# Designing a nanobody against a putative transcriptional regulator from Bacillota

Target sequence: MMGQNVKKELGQIIKSKRIKKKFTQNKVACSINMSRNYLSDIENGRYMPSVETLAKIAKTLDIDLNFLVKNDGNTSI

Starting nanobody sequence: QVQLVETGGGLVQPGGSLRLSCTASGFTFSSSSVHWVRQAPGKGLEWLSGIFGPEGFIFYADSVKGRFTISRDNAKNTLYLQMNSLQPDDTAVYFCAKTPDDYGYPRLAYWGQGTQVTVSS

The target is a putative transcriptional regulator from Bacillota, possibly a single domain of it, and the binder is a 121-residue nanobody. Residues are numbered sequentially along each chain, not by an antibody scheme. All structures and effects on binding are predictions, not measurements, and may be mistaken.

The site is a largely hydrophobic surface of helices and loops, interspersed with charged residues. The nanobody's CDR2 loop lies against the target helix bearing Val51, Glu52, Ala55 and Lys59. Its CDR3 loop reaches target Met48, Phe67, Leu68 and Lys70, while its framework covers target Leu65, Val69 and Ile77. Each variant is built on, and compared with, the best design so far.

## E55K + R107T

In CDR2, Glu55 forms a salt bridge with target Lys56 but lies against the like-charged Glu52. In CDR3, Arg107 hydrogen-bonds to the backbone of target Phe67 and Lys70 and rests against Lys70. With lysine and threonine in their places, the variant is expected to be a weaker binder. No reliable binding arrangement emerges, and either change could be responsible.

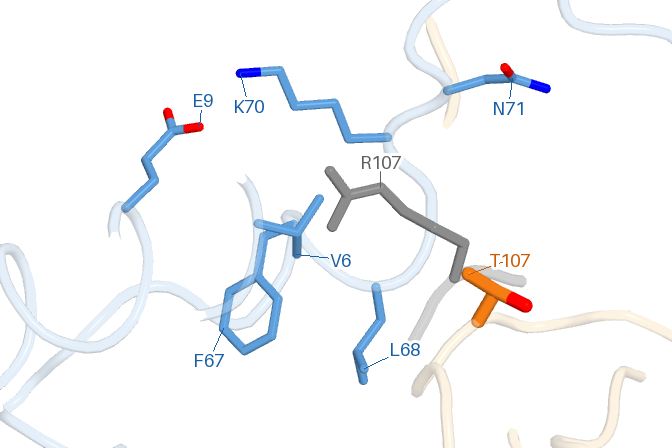
R107T is shown with the old side chain in gray, the new one in orange, and target residues, including Phe67, Leu68 and Lys70, in blue. Throughout, dashed lines are the polar contacts of just the one model drawn; only those that persist from model to model count as bonds in the text.

## R107K

Lysine alone now replaces Arg107, keeping a positive charge beside the target backbone. The prediction is a weaker binder, with no well-defined position on the target. Charge alone therefore seems insufficient here, perhaps because lysine cannot reproduce arginine's hydrogen bonds and offers little in exchange.

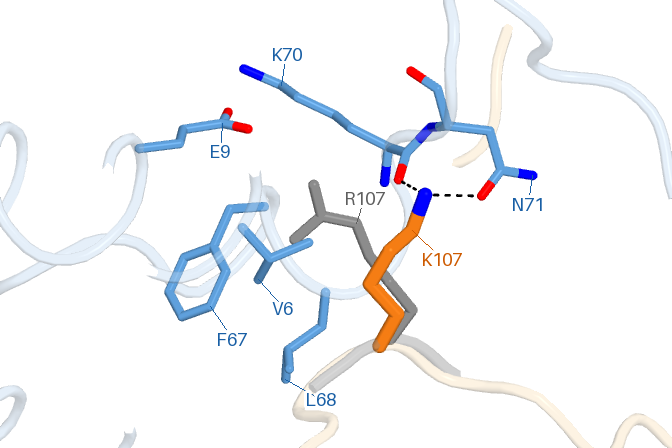
R107K is shown near target Val6, Phe67 and Lys70.

## P106L

Pro106 of CDR3, which touches target Met48, becomes leucine. This variant is expected to bind more weakly, and its placement is uncertain. Proline's ring restricts the backbone, so it may hold the loop in a shape that leucine does not maintain.

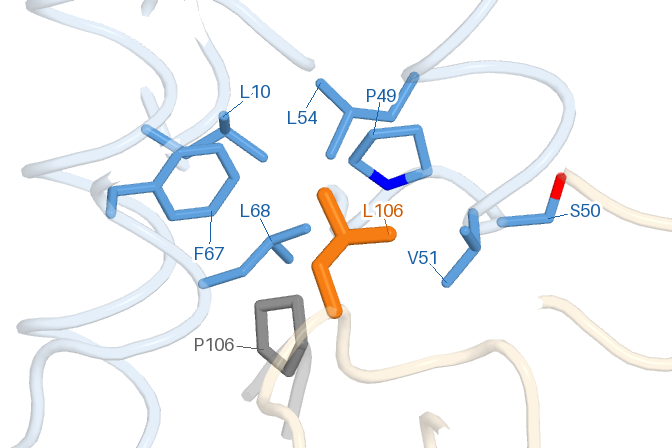
P106L is overlaid on the earlier design's pose, near target Val51, Leu54 and Leu68.

## R107D + L108F

Aspartate reverses the charge of Arg107, beside target Lys70. Phenylalanine replaces Leu108, which meets target Leu68 through both packing and a backbone hydrogen bond. A much weaker binder is expected, with no dependable model of the complex. Aspartate cannot donate arginine's hydrogen bonds, and the ring may crowd target Leu68.

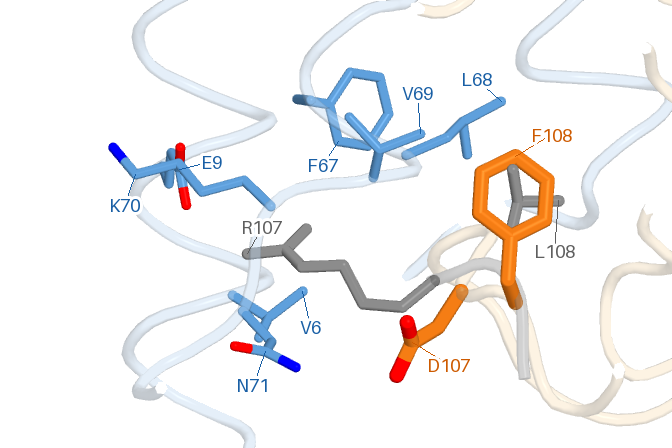
R107D + L108F is overlaid on the earlier design's pose, near target Phe67, Leu68 and Val69.

## P100E + P106F

Two CDR3 prolines change: Pro100, which has no lasting target contact, and Pro106, against target Met48. The result is expected to be a weaker binder. Its contacts cannot be assigned, but removing both prolines could loosen the loop.

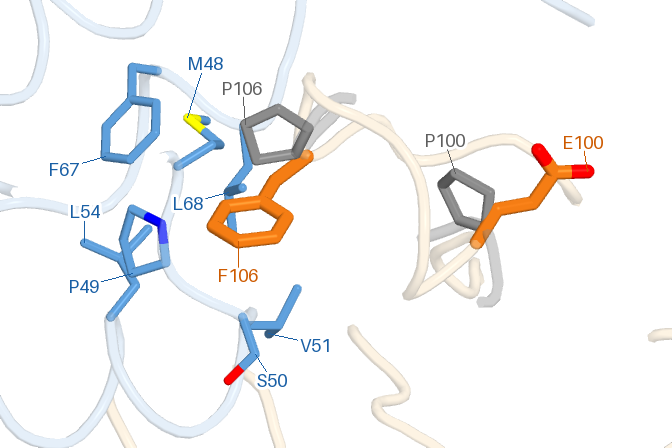
P100E + P106F is shown with target Met48, Val51 and Leu54.

## S33T + F52L + R107G

Ser33 of CDR1 grazes target Val51, Phe52 of CDR2 covers target Val51, Ala55 and Leu65, and Arg107 bonds to the target backbone. Changing them to threonine, leucine and glycine is expected to give a far weaker binder. No clear complex is predicted, possibly because the smaller side chains at 52 and 107 leave gaps.

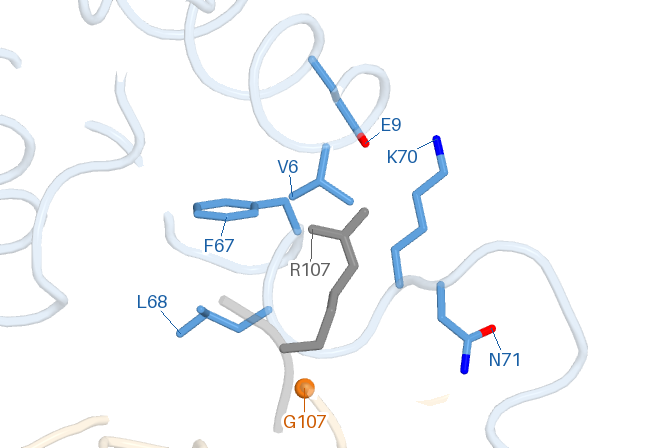
R107G is overlaid on the earlier design's pose, near target Phe67, Leu68 and Lys70.

## F52M + Y103L + L108R

Methionine replaces Phe52 on its hydrophobic patch, leucine replaces CDR3 Tyr103 at the edge of target Val51, and arginine replaces Leu108 against target Leu68. The variant is expected to be a much weaker binder and cannot be placed reliably. A charge against Leu68 is a plausible cost, although it is not tested alone.

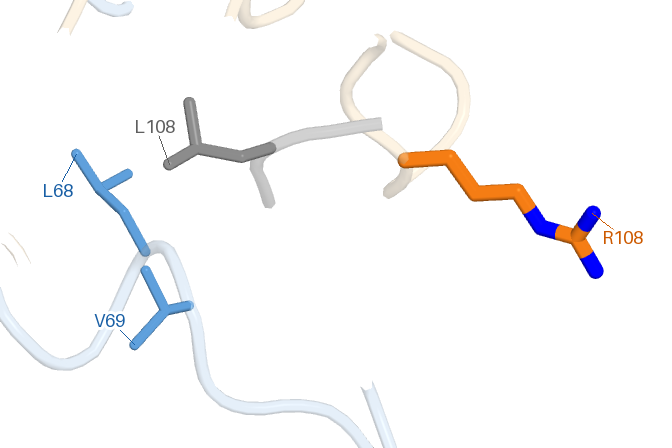
L108R is overlaid on the earlier design's pose, beside target Leu68 and Val69.

## E55R + F57P + R107L

The starting sequence is still the parent. Its Glu55 and Phe57, both against target Glu52 and Lys56, become arginine and proline, while Arg107, beside target Lys70, becomes leucine. This combination is expected to be a much stronger binder and becomes the best design so far.

The nanobody shifts on the target. Leu107 nestles against target Val6, Phe67 and Leu68, Pro57 meets target Ala55, and Arg55 makes no steady contact. Elsewhere, Trp47 gains target Leu68, Phe59 gains target Leu65, and Gly104 forms a backbone hydrogen bond with target Val51. Better hydrophobic packing and relief of the repulsion with Glu52 may outweigh the lost polar contacts, but the credit belongs to the three changes together.

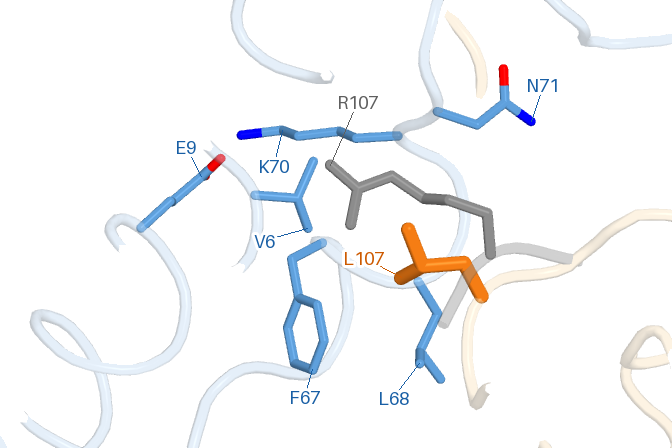
R107L is shown with target Val6, Phe67 and Leu68.

## P57F + Y105N + L107R

Pro57, on target Ala55, and Leu107, on target Val6, Phe67 and Leu68, revert to their original residues. CDR3 Tyr105, against target Met48, becomes asparagine. A far weaker binder is expected.

Phe57 returns to target Glu52 and Lys56, Arg107 leans on target Lys70, and Asn105 only brushes Met48. The Gly104 hydrogen bond disappears, as do the contacts of Trp47 with target Leu68 and Pro106 with target Val51. This suggests that Pro57, Leu107 or both support the shifted arrangement, though Y105N may contribute to the loss.

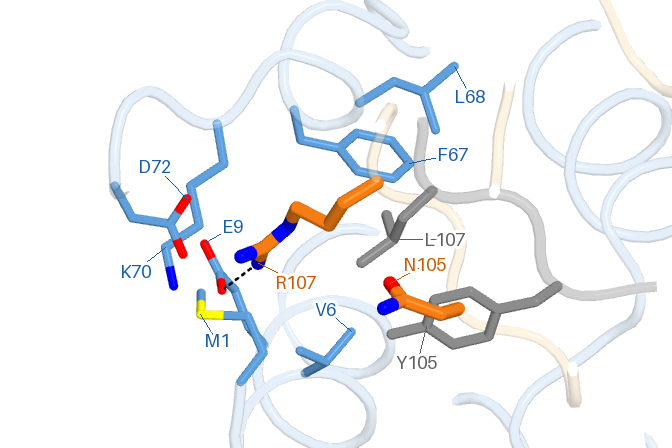
Y105N + L107R is shown with target Val6, Phe67 and Lys70.

## G104Y + L108F

Gly104 and Leu108 pair their backbones with target Val51 and Leu68, respectively. With aromatic residues at both positions, the nanobody is expected to be a much weaker binder. No trustworthy arrangement is found, and the rings may keep the backbones from approaching closely.

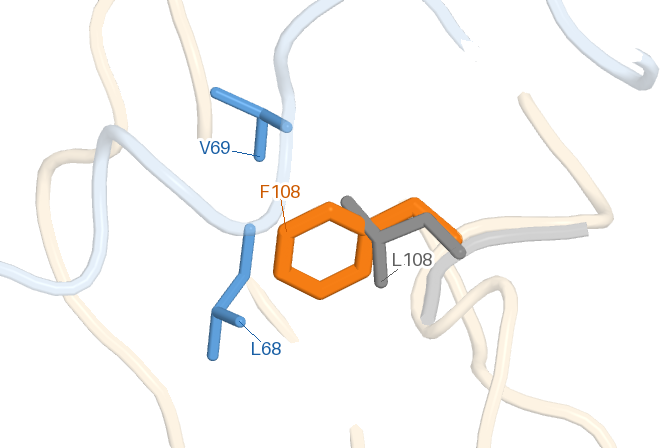
L108F is shown beside target Leu68 and Val69.

## P57L + F59L + P106M

Leucines replace Pro57, on target Ala55, and Phe59, on target Ala55, Ala58, Lys59 and Leu65. Methionine replaces Pro106, which now touches target Met48, Val51 and Leu54. The variant is expected to be a weaker binder.

Leu59 keeps the same partners, Leu57 adds target Lys56 and Lys59, and Met106 adds target Phe67 and Leu68. However, Gly104 loses its hydrogen bond, Trp47 leaves target Leu68, Leu107 leaves target Val6, and Arg55 approaches the like-charged target Lys56. Extra local contacts apparently come at the expense of the wider fit.

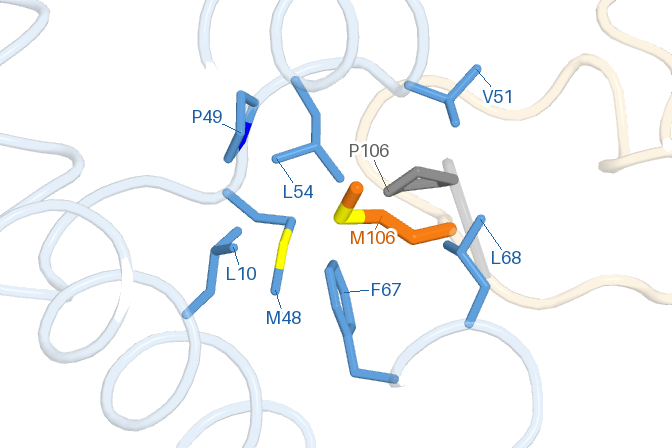
P106M is shown among target Met48, Val51, Leu54 and Phe67.

## P106Y

Tyrosine alone replaces Pro106 against target Met48, Val51 and Leu54. Binding is predicted to be far weaker, with no settled placement. The large, polar-tipped ring probably fits this hydrophobic spot poorly, and proline's backbone restraint is also gone.

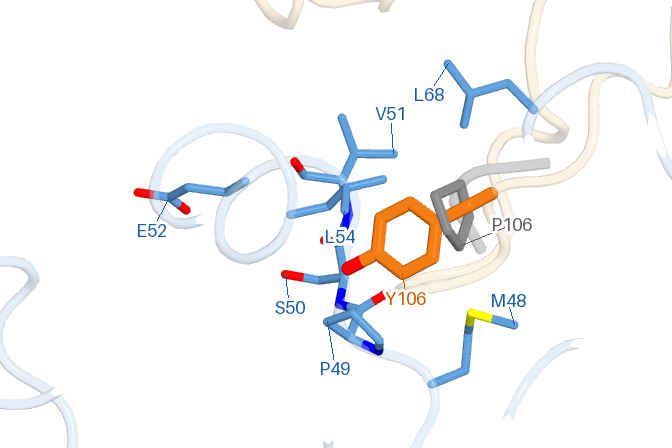
P106Y is overlaid on the earlier design's pose, near target Met48, Val51 and Leu54.

## Y105F + P106F + L107R

This variant changes three consecutive CDR3 residues that together cover target Met48, Val51, Leu54, Val6, Phe67 and Leu68. It is expected to be a much weaker binder, and its contacts are unresolved. Bulk at 106 and charge at 107 are both plausible causes.

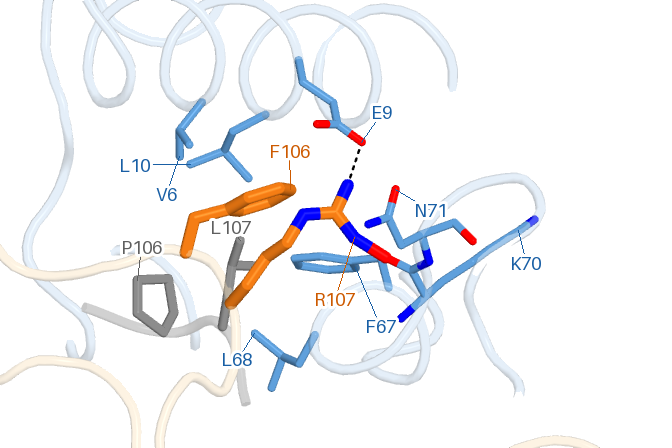
P106F + L107R is shown with target Val6, Leu10, Phe67 and Leu68.

## V34I + Y103N

Val34 of CDR1, with no steady target contact, becomes isoleucine. Tyr103, which only skims target Ser50 and Val51, becomes asparagine. The pair is expected to make a stronger binder, and both changes are carried forward.

Asn103 lies against target Glu52 and hydrogen-bonds to its backbone and side chain. A short amide seems well suited to this polar spot. Ile34 makes no steady contact, though an indirect contribution cannot be excluded.

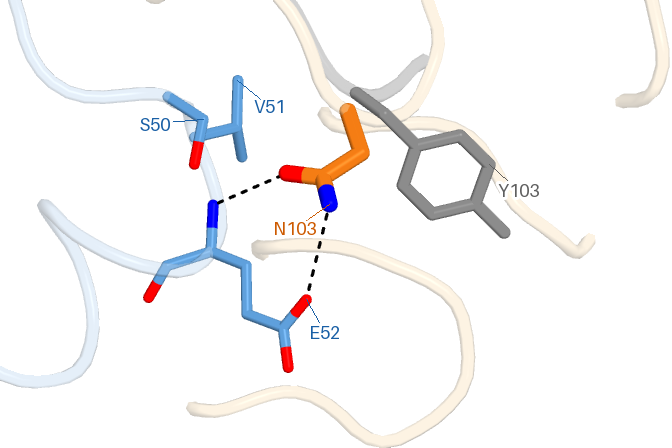
Y103N is shown beside target Ser50, Val51 and Glu52.

## P106M + A109N

Methionine replaces Pro106 on target Met48, Val51 and Leu54, and asparagine replaces CDR3 Ala109, which has no regular target partner. The expected result is a far weaker binder. There is no reliable complex to explain it, although either change might reshape the loop.

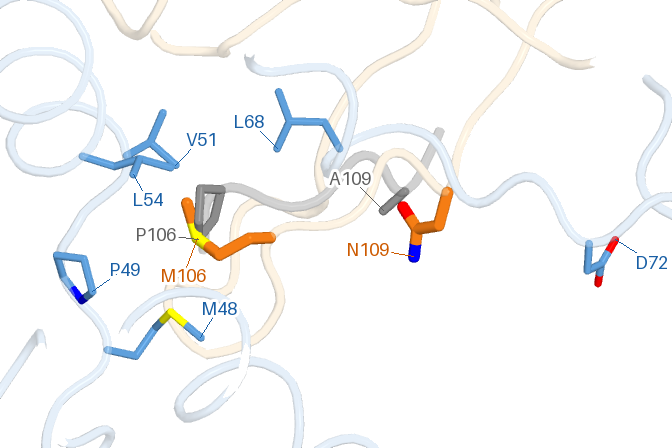
P106M + A109N is shown with target Met48, Val51, Leu54 and Leu68.

## F59Y + G104I + L108A

Phe59 gains a hydroxyl where it covers the target helix and Leu65. Gly104, bonded to target Val51, gains a branched side chain, and Leu108, on target Leu68, shrinks to alanine. This variant is expected to be a much weaker binder, with no convincing placement. Crowding at 104 or lost packing at 108 could contribute.

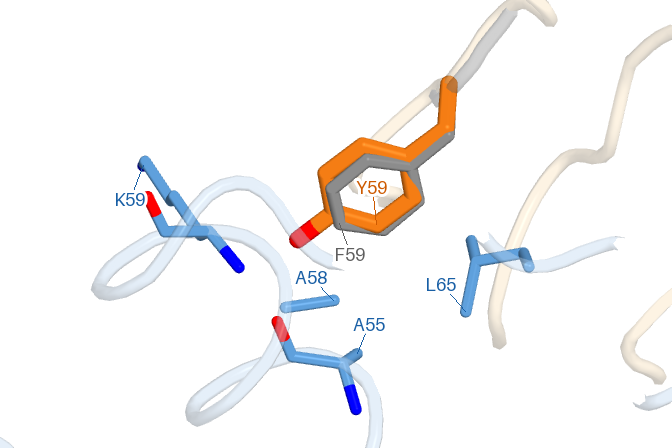
F59Y is overlaid on the earlier design's pose, near target Ala55, Ala58, Lys59 and Leu65.

## S33I + P57M

Ser33, now resting on target Val51, becomes isoleucine, and Pro57, on target Ala55, becomes methionine. A much weaker binder is predicted.

Both keep their partners and Met57 adds target Lys59, but the nanobody moves. Val37 loses target Val69 as Trp47 gains it, and Phe59 loses target Leu65. Binder Asp62 gains a backbone hydrogen bond to target Asp64, which also brings like charges together. The larger side chains may push the interface out of register.

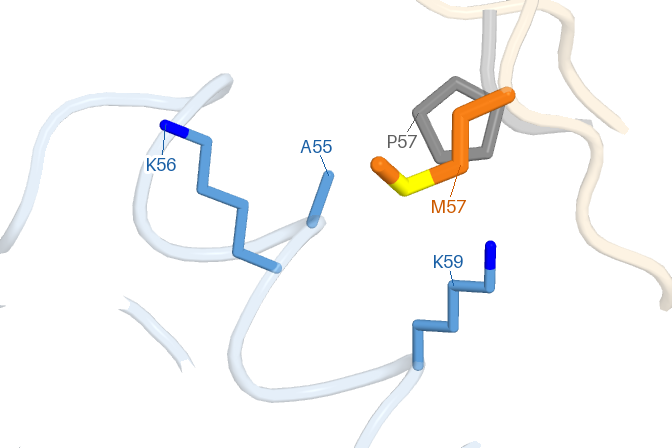
P57M is shown with target Ala55, Lys56 and Lys59.

## Y105Q

Glutamine replaces Tyr105, which lies against target Met48. This single change is expected to give a stronger binder and is kept. Gln105 contacts target Met2 instead, and neighboring Pro106 gains target Leu68. The slimmer, flexible side chain may let CDR3 settle more closely while still reaching the target.

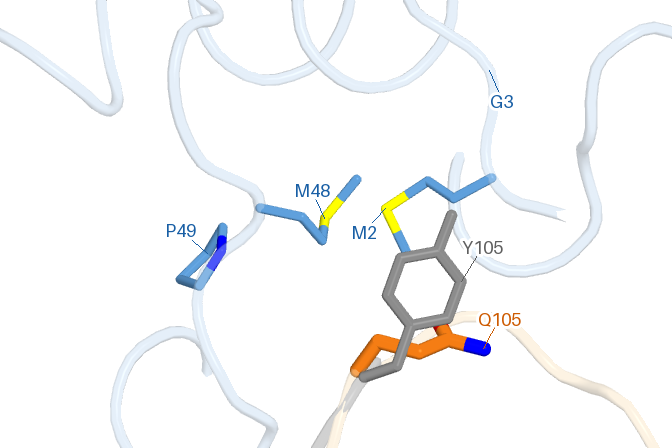
Y105Q is shown with target Met2, Met48 and Pro49.

## F59W + G104F + P106I

Larger residues replace Phe59 on the target helix, Gly104 at the backbone of target Val51, and Pro106 on target Met48, Val51, Leu54 and Leu68. The variant is expected to be a weaker binder and is not kept.

Trp59 leaves target Ala55 but reaches target Asp62 and bonds to the backbone of Ile63. Phe104 touches target Pro49 and Ser50, and Ile106 adds target Phe67. Asn103 takes over the backbone bond to target Val51 but loses its hydrogen bonds to Glu52, and the Asp62 residues of binder and target draw close. These polar costs may outweigh the added packing.

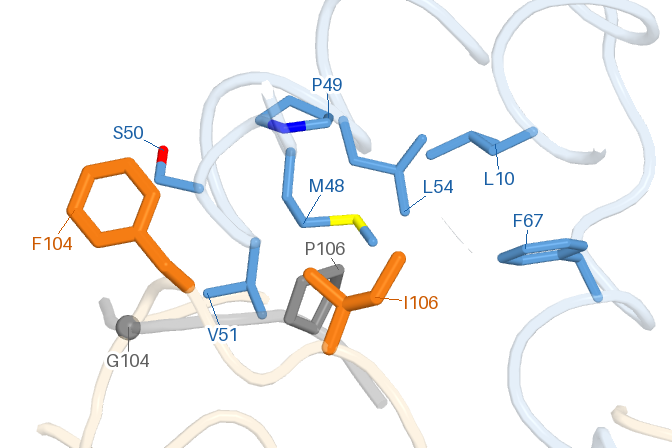
G104F + P106I is shown with target Pro49, Ser50, Val51 and Phe67.

## What this target wants from a binder

The best design overall carries V34I + E55R + F57P + Y103N + Y105Q + R107L. Its interface is confidently predicted, and it is expected to be a much stronger binder than the starting nanobody.

Final sequence: QVQLVETGGGLVQPGGSLRLSCTASGFTFSSSSIHWVRQAPGKGLEWLSGIFGPRGPIFYADSVKGRFTISRDNAKNTLYLQMNSLQPDDTAVYFCAKTPDDNGQPLLAYWGQGTQVTVSS

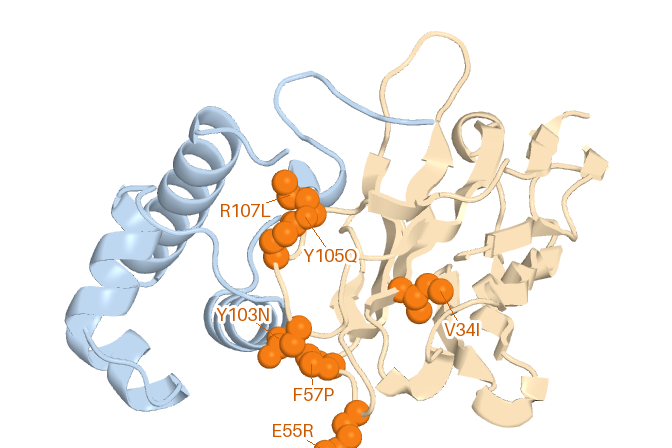
The final complex is shown with the target in pale blue, the binder in pale orange, and side chains that differ from the start as orange spheres.

The predictions favor a hydrophobic center built from modestly sized CDR3 residues: Pro106 against target Met48, Val51, Leu54 and Leu68, Leu107 against target Met2, Val6, Phe67 and Leu68, and Leu108 on Leu68. In CDR2, aromatic Phe52 and Phe59 and compact Pro57 surround target Ala55. Framework Val37, Leu45, Trp47 and Trp111 extend the nonpolar surface over target Leu65, Leu68, Val69 and Ile77.

Around this center, the favored design has backbone hydrogen bonds from Gly104 to target Val51 and from Leu108 to target Leu68. It also has a short amide at 103 for target Glu52, and glutamine in preference to tyrosine at 105.

The predictions argue most clearly against replacing Pro106, since every variant that does so fares worse. They also disfavor variants with bulk at 104, a replacement for Leu108, a larger residue in place of Pro57 or a charge in place of Leu107, although that evidence comes from combined changes. Added contacts are not expected to help when they displace the hydrogen bonds and packing already in place.